The target was a DNA primase/nucleoside triphosphatase C-terminal domain-containing protein from Gammaproteobacteria.

Target sequence: MPNPLKVLDHSFKSQMEAEQFFYGIRDKYLAIGGDIKDSADFDLLCELYVKYCEYTDWPLPASPIAFYTRNISRGVGPKGGTTQGFVVKFNNGSEQEFSAKRAIRALASR

Starting nanobody, numbered sequentially along the chain: EVQLVESGGGLVQPGGSLTLSCAASGSTISGYVLAWYRQAPGKKRELVAGINRKGAAEYMDSVKGRFTISRDNAKNSVYLQMNSLRAEDTAVYYCAALDLAYDDDEDDYWGQGTLVTVSS

A model of the two together, with the target as the first chain:
């Protein structure tokens, strides 16, 4: 069954629709590089990440100031290797990789 | 597959200290976010502290300044130093290894827990 969700002004009728949307942002910046900041894409990712932390009770270390994309090393199990994902930069100089799909799932389950 | 075993729990008086240890086996933990969670009787499990693979640590507000999370990738272990313990810190403490960049949680691993009791 679809689980609708909203991120700012964007309404998605399913998790799959939201995933395709955010994967589009990911793929765009994997192609062009650089930080995602001062833009509509930043605002969407910021809302997604802040709500993800809220809904999983993970402390937000500081204010997000930018995002970027890269290939990210996974754990070392049989499914280890590299995945493509987002990294959030915080104003305290720290960074954290995260899965858009996990974040979308957390928002949709509320 | 990663297996996590916690140790170091026990009975301690208010104001005391304990060090929790979590040893991992099966695979290295270097690529994981490592965390300590706790669950008190009648309450939901809550994140206590997390440390990412670059060593940046985050804490719940009620333990900041009292608890320190650390990781030793060479020993495949994560630790929680707990100082100035209070009765409200009484809980079963769980170690977790979380692959937060991976879309599915099938590669997240949890220990069985170690009981910490803070009582006079």
């Amino acid at each position: 069954m679809p689980n609708p969700l909203k991120v700012l002004d964007h309404s998605f009728k399913s998790q799959m629709e939201a995933e395709q949307f955010f994967y589009g942002i990911r793929d765009k910046y994997l192609a062009i590089g650089g930080d995602i900041k001062d833009s509509a894409d930043f605002d969407l990712l910021c809302e997604l990440y802040v709500k993800y932390c809220e809904y999983t009770d993970w402390p937000l270390p500081a204010s997000p100031i930018a995002f970027y994309t890269r290939n990210i090393s996974r754990g070392v199990g049989p499914k280890g290797g590299t995945t493509q994902g987002f990294v959030v930069k915080f104003n305290n100089g720290s960074e954290q990789e995260f899965s858009a799909k996990r974040a979308i799932r957390a928002l949709a389950s509320r | 597959e990663v297996q996590l075993v916690e140790s170091g729990g026990g009975l301690v008086q208010p104001g005391g200290s304990l060090t929790l240890s979590c040893a991992a086996s099966g695979s290295t933990i270097s690529g994981y976010v490592l965390a300590w969670y706790r669950q008190a009787p009648g309450k939901k499990r809550e994140l206590v502290a997390g440390i990412n693979r670059k060593g940046a640590a985050e804490y719940m507000d009620s333990v900041k300044g009292r608890f320190t999370i650390s990781r030793d990738n060479a020993k495949n272990s994560v630790y929680l130093q707990m100082n100035s313990l209070r009765a409200e810190d009484t809980a079963v403490y769980y170690c977790a290894a979380l692959d937060l960049a991976y879309d599915d949680d099938e590669d997240d691993y949890w220990g069985q827990g170690t009981l910490v009791t803070v009582s006079s």

All structures and outcomes here were predicted by computation, and none was measured.

The thing to know about D103Y, in the binder's CDR3, is that it greatly weakened the predicted interaction. In the starting design, the aspartate hydrogen-bonded to target Y23 and S99, lay against target K101, and reached target R105 through its backbone. With tyrosine there, the binder could not be placed with confidence. A bulky ring was probably a poor substitute for a compact carboxylate in this polar site, and the starting design remained the incumbent.

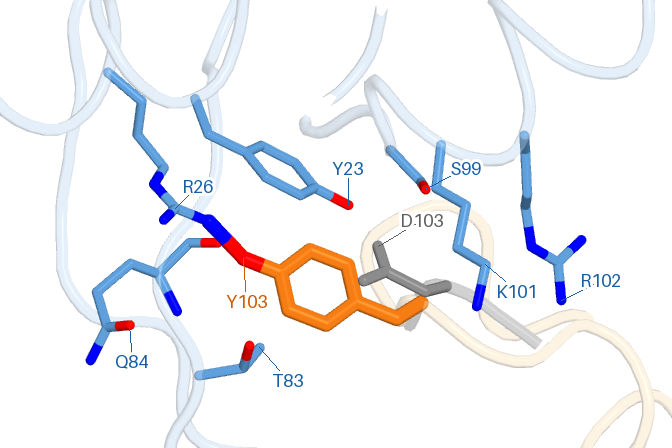
D103Y near target Y23, S99 and K101, with the old side chain in gray, the new one in orange and target residues in blue. In every panel, a dashed line is a polar contact in that particular model; some don't hold up in repeat predictions, and the text doesn't count them.

In this binder, D103N reduced predicted binding, though less severely. Asparagine is nearly the same shape as aspartate and can still form hydrogen bonds, yet the arrangement around target Y23, S99 and K101 gave way to an uncertain pose. That suggested the negative charge mattered as well as the size, so D103 stayed.

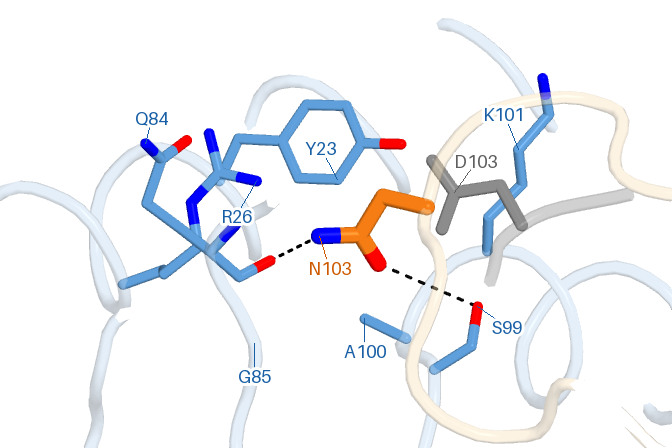
D103N with target Y23, R26, S99 and K101.

T28S, in CDR1, left modelled binding essentially unchanged. Threonine rested against target V76, whereas serine, a methyl group smaller, only grazed it. Binder Y32 and D99 also lost their packing against target G75 and R74, and binder K54 lost its salt bridge to target E95. These losses apparently cost little, but the variant offered no gain and was set aside.

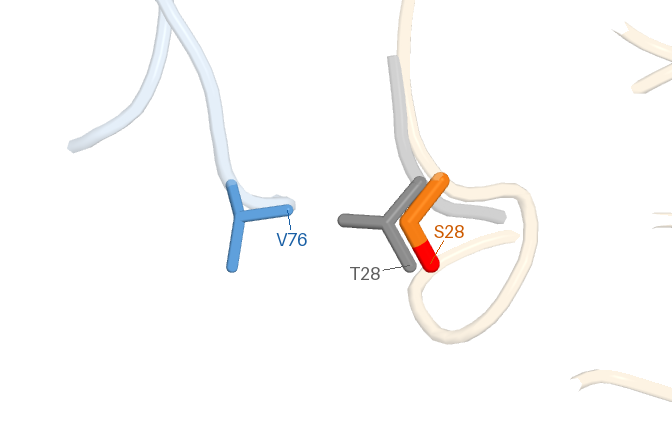
T28S beside target V76.

The T28G variant was predicted to bind about as tightly as the incumbent and was not kept either. Removing the side chain ended any steady contact with target V76, and binder Y32 again slipped off target G75. Together with the serine result, this implied that the threonine contributed little.

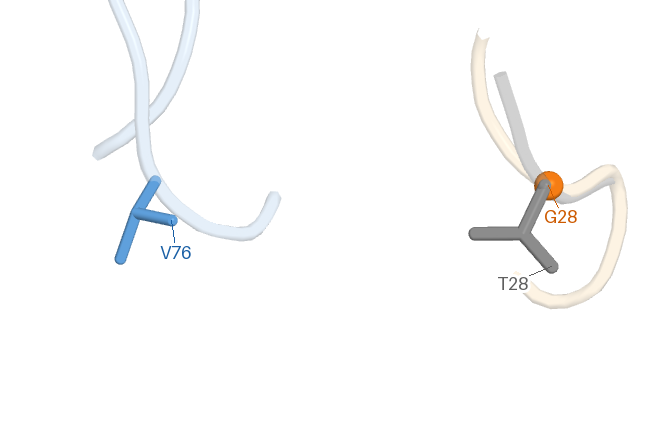
T28G beside target V76.

With D108E, in CDR3, the predicted interaction was undermined. The aspartate had formed a salt bridge with target R102, while the glutamate variant had no reliable docking arrangement. Both side chains are negative, so the likely problem was geometry: an extra methylene changes a carboxylate's reach and makes it more flexible. D108 was retained.

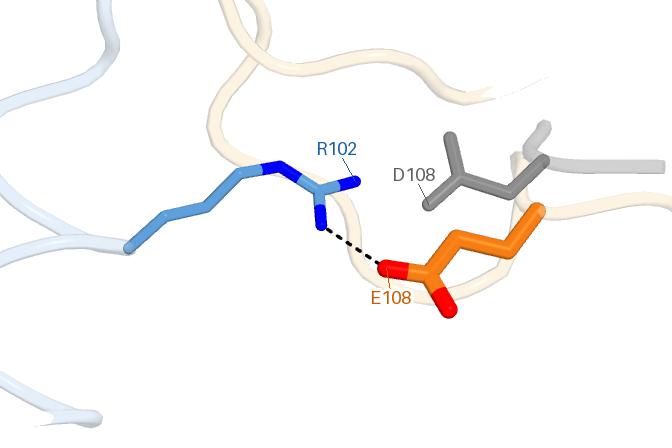
D108E next to target R102.

The computed effect of E58Y, in CDR2, was neutral. Glutamate lay against P59 and P61 in a target loop. Tyrosine kept the P61 contact and added a hydrogen bond to target Q96. Elsewhere, binder T28 and Y32 came away from target V76 and G75, and binder E106 lost its salt bridge to target K79. Gains and losses may have cancelled, and the incumbent stood.

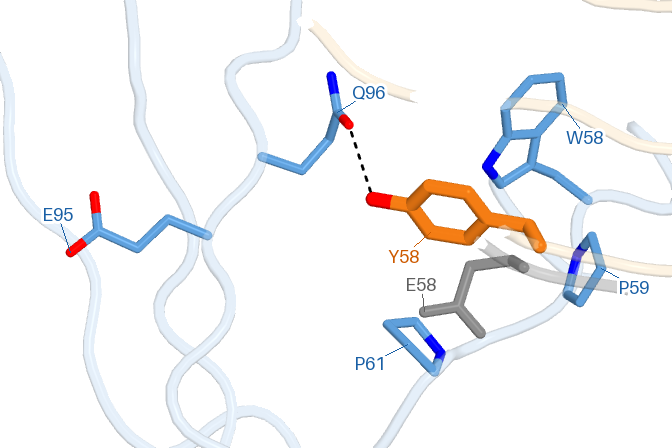
E58Y among target W58, P59, P61 and Q96.

The point about D105E, in CDR3, is that it left the predicted interaction much as it was. Aspartate only brushed target R102 and R105, whereas the longer glutamate made a salt bridge with R105. Meanwhile, binder D99 stopped packing against target R74. A new ion pair need not help, since charged groups give up water and freedom of movement to form it. The substitution was dropped.

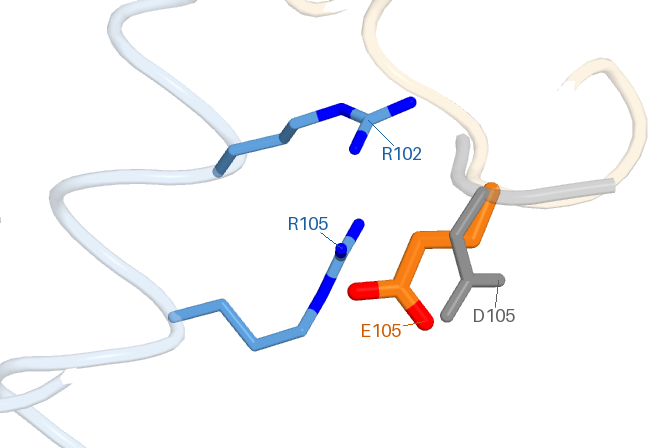
D105E with target R102 and R105.

Back in CDR2, E58Q did not appreciably alter modelled binding. Glutamine touched target W58 and P61, where glutamate had touched P59 and P61. The negative charge therefore seemed dispensable, although removing it was not enough to displace the incumbent.

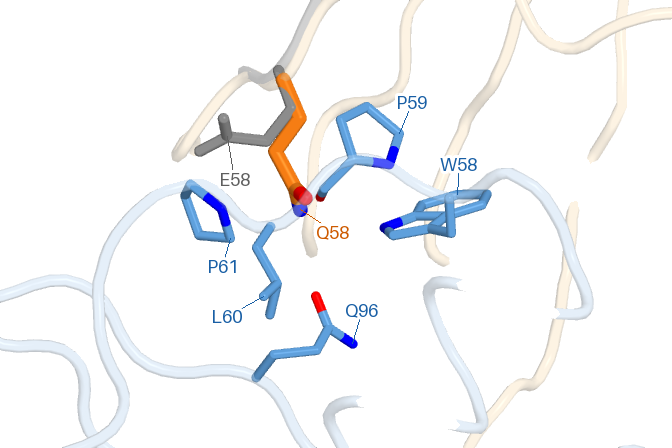
E58Q alongside target W58, P59, P61 and Q96.

G31N, in CDR1, greatly strengthened predicted binding and became the new incumbent. Glycine had scarcely reached target G75. Asparagine settled against target R74 and hydrogen-bonded to its backbone, probably anchoring CDR1 where there had been no side chain to do so. Binder R53 also no longer sat close to the like charge of target R70, which may have helped. The gain came despite lost packing between binder T28 and target V76, and between binder D99 and target R74.

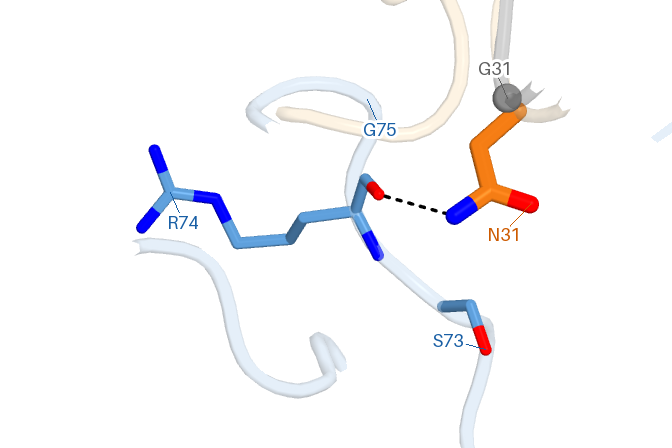
G31N beside target S73, R74 and G75.

The D104W variant was expected to bind far less tightly than this new incumbent and was rejected. In the G31N background, this CDR3 aspartate formed a salt bridge with target K101, and its backbone hydrogen-bonded to target R102. With tryptophan, no dependable pose emerged. Losing the ion pair or fitting in the large indole could each have been responsible.

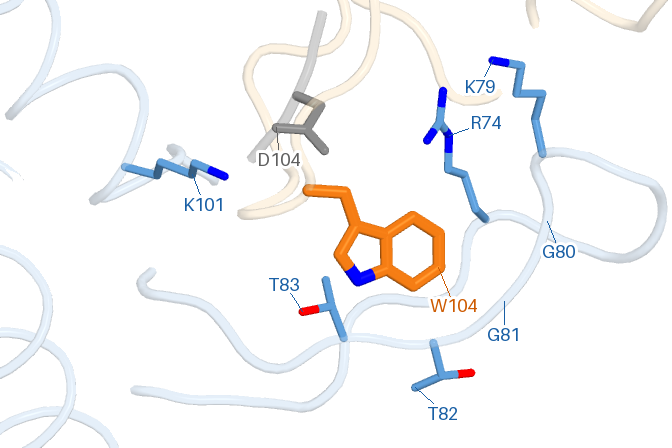
D104W near target R74, K79, T83 and K101.

Through Y102S, in CDR3, the modelled interaction was reinforced, and the substitution was carried forward with G31N. Tyrosine had leaned on target R74 while its backbone bonded to target R102. Serine gave R74 a hydrogen bond, and binder N31 picked up packing against target S73. A small polar side chain may have suited the arginine better while letting the neighboring loops fit more closely.

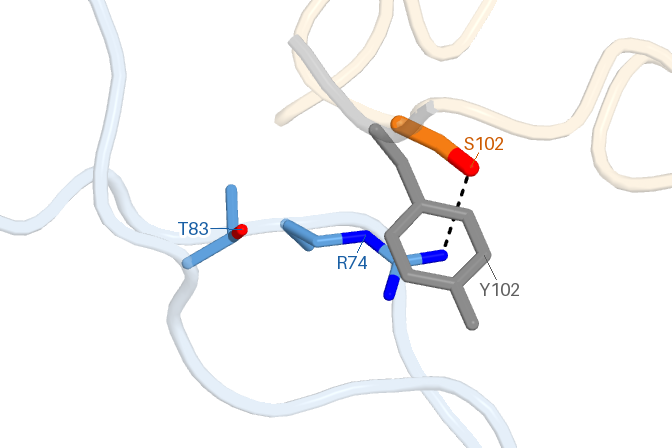
Y102S with target R74 and T83.

The predicted effect of L98D, also in CDR3, was strongly unfavorable. Leucine had packed against target W58, and the aspartate variant could not be docked convincingly. The face of a tryptophan ring is a natural partner for a hydrocarbon side chain, whereas a carboxylate there would probably shed water with little compensation. L98 stayed.

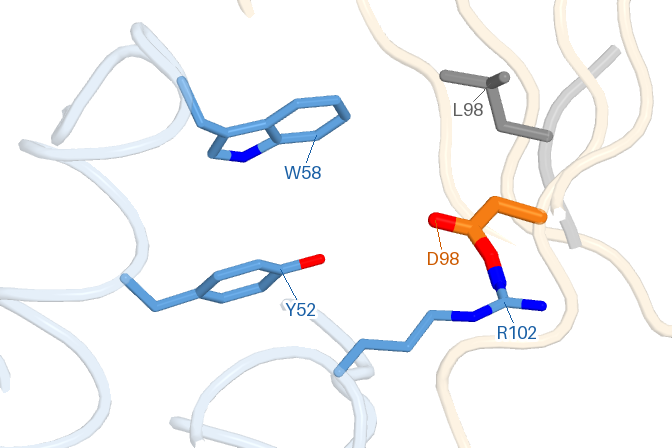
L98D near target Y52, W58 and R102.

What mattered about E58K was that it sharply weakened the computed interaction, so it was discarded. Lysine contacted target W58 and P59 but gave up glutamate's contact with P61, while binder L100 gained packing on target W58. These modest shifts did not explain so large a drop, although the positive charge or the loss of P61 may have contributed.

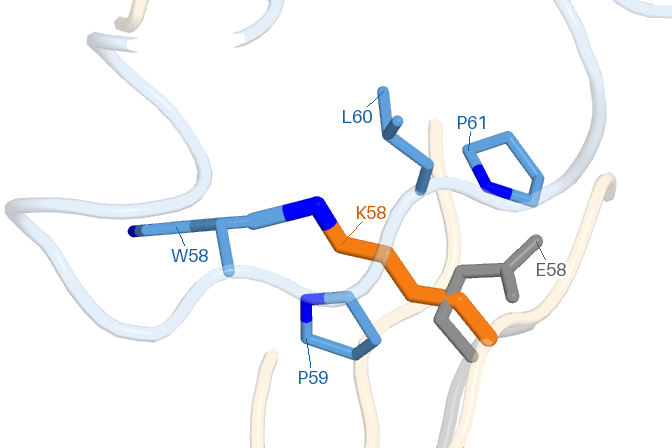
E58K beside target W58, P59, L60 and P61.

In the binder now carrying G31N+Y102S, D103Y again cut predicted binding severely. The aspartate still hydrogen-bonded to target Y23 and S99 and contacted K101 and R105, and tyrosine again left the pose uncertain. Improvements elsewhere had apparently not made this polar network expendable, and the incumbent held.

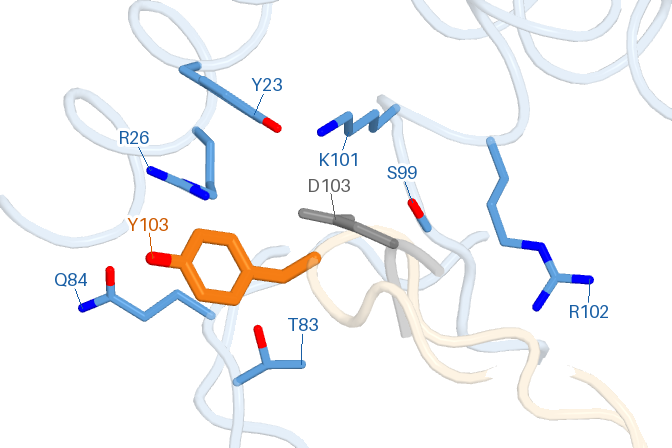
D103Y laid onto the earlier design's pose, near target Y23, S99 and K101.

D104Y left predicted binding about the same and was not adopted. In this incumbent, D104 only skimmed target R102 and no longer paired with target K101. The tyrosine's backbone hydrogen-bonded to R102, binder D105 gained a salt bridge to that same arginine, and binder D103 lost its bond to target Y23. Position 104 could thus accept an aromatic residue. The contrast with tryptophan might have reflected ring size or the different backgrounds.

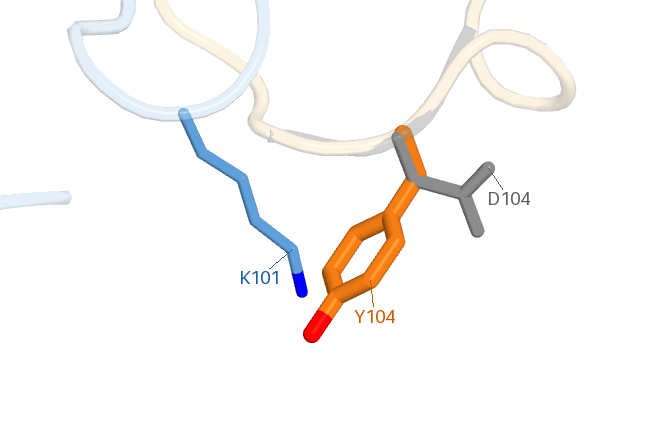
D104Y next to target K101.

The R53S variant, altered in CDR2, was modelled as binding much less tightly than the incumbent. Arginine had lain against target E97, formed a salt bridge with it and hydrogen-bonded to the backbone of target S73. Serine made no lasting contact. Binder N31 also lost its hold on target S73 and R74, suggesting that the arginine helped seat CDR1. A salt bridge regained between binder K54 and target E95 did not compensate, so R53 stayed.

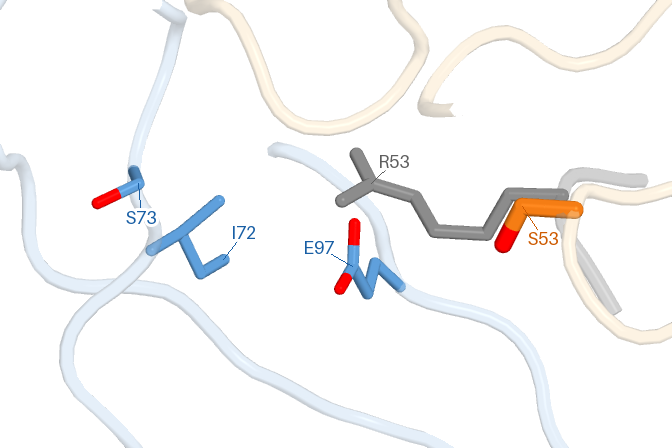
R53S with target I72, S73 and E97.

Owing to E58V, the predicted interaction grew stronger, and valine joined the incumbent. It preserved glutamate's packing on target P59 and P61 and added target W58. A compact, branched hydrocarbon plausibly matched this patch of tryptophan and proline rings. Tyrosine, glutamine and lysine had each covered only part of the patch, though the first two were tried in the starting background.

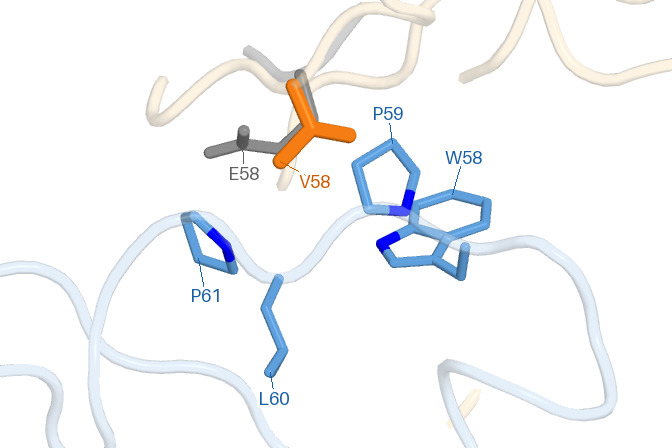
E58V beside target W58, P59, L60 and P61.

Repeated on the V58 incumbent, R53S was highly unfavorable for predicted binding and was again rejected. The salt bridge to target E97 and the hydrogen bond to the backbone of target S73 disappeared, as did binder N31's packing on S73. Binder A35 gained contact with target W58, to no evident benefit. Arginine's reach and charge seemed to outweigh any repulsion from nearby target R70.

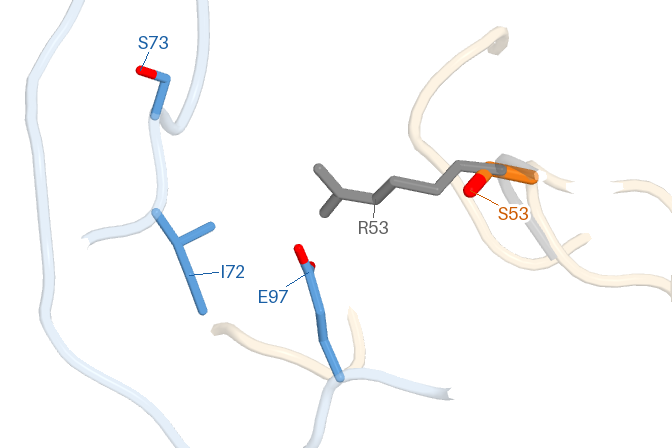
R53S in the V58 background, with target I72, S73 and E97.

The thing to note about Y59F, in CDR2, is that it left the computed interaction more or less alone. Tyrosine and phenylalanine both made only glancing contact with target P59, so the hydroxyl probably had little role at the interface. The incumbent was unchanged.

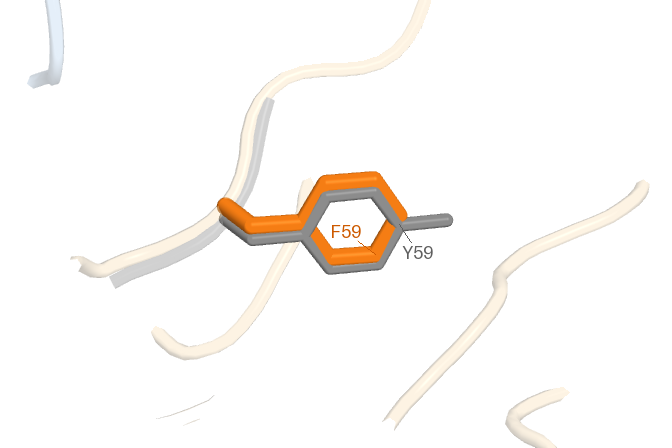
Y59F, with no target residue close enough to be drawn.

The best design overall carried G31N+E58V+Y102S. It had a confidently modelled interface and was predicted to bind far better than the starting nanobody.

Final sequence: EVQLVESGGGLVQPGGSLTLSCAASGSTISNYVLAWYRQAPGKKRELVAGINRKGAAVYMDSVKGRFTISRDNAKNSVYLQMNSLRAEDTAVYYCAALDLASDDDEDDYWGQGTLVTVSS

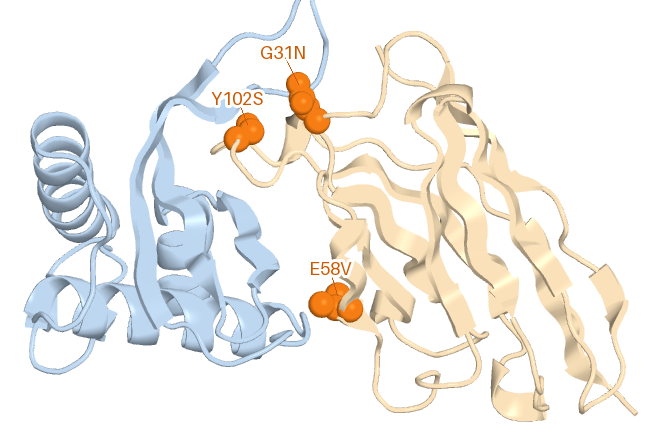
The whole final complex, with the target in pale blue, the binder in pale orange and the side chains of N31, V58 and S102 as orange spheres.

For this target, the predictions favored nonpolar side chains against the loop holding W58, P59 and P61. Binder V58 and L98 filled that role, alongside V33 and L47, which were not varied. Around target S73 and R74, they favored small hydrogen-bonding residues: asparagine at binder position 31 to engage the backbone, and serine at 102 to meet the arginine. Binder D99 and D107 also paired with target R74, though their importance went untested.

The predictions also favored precisely placed charges. These were a long, positive arginine at binder position 53 to span target E97 and S73, an aspartate at 103 beside target S99 and K101, and another at 108 facing target R102. Binder positions 28, 59 and 105 tolerated the substitutions tried but gained nothing from them.

The binder changes to avoid, on these predictions, were aspartate at 98, lysine at 58, tryptophan at 104 and shortening R53 to serine. Replacing D103 or D108 was disfavored too, even with a residue as similar as asparagine at the former or glutamate at the latter.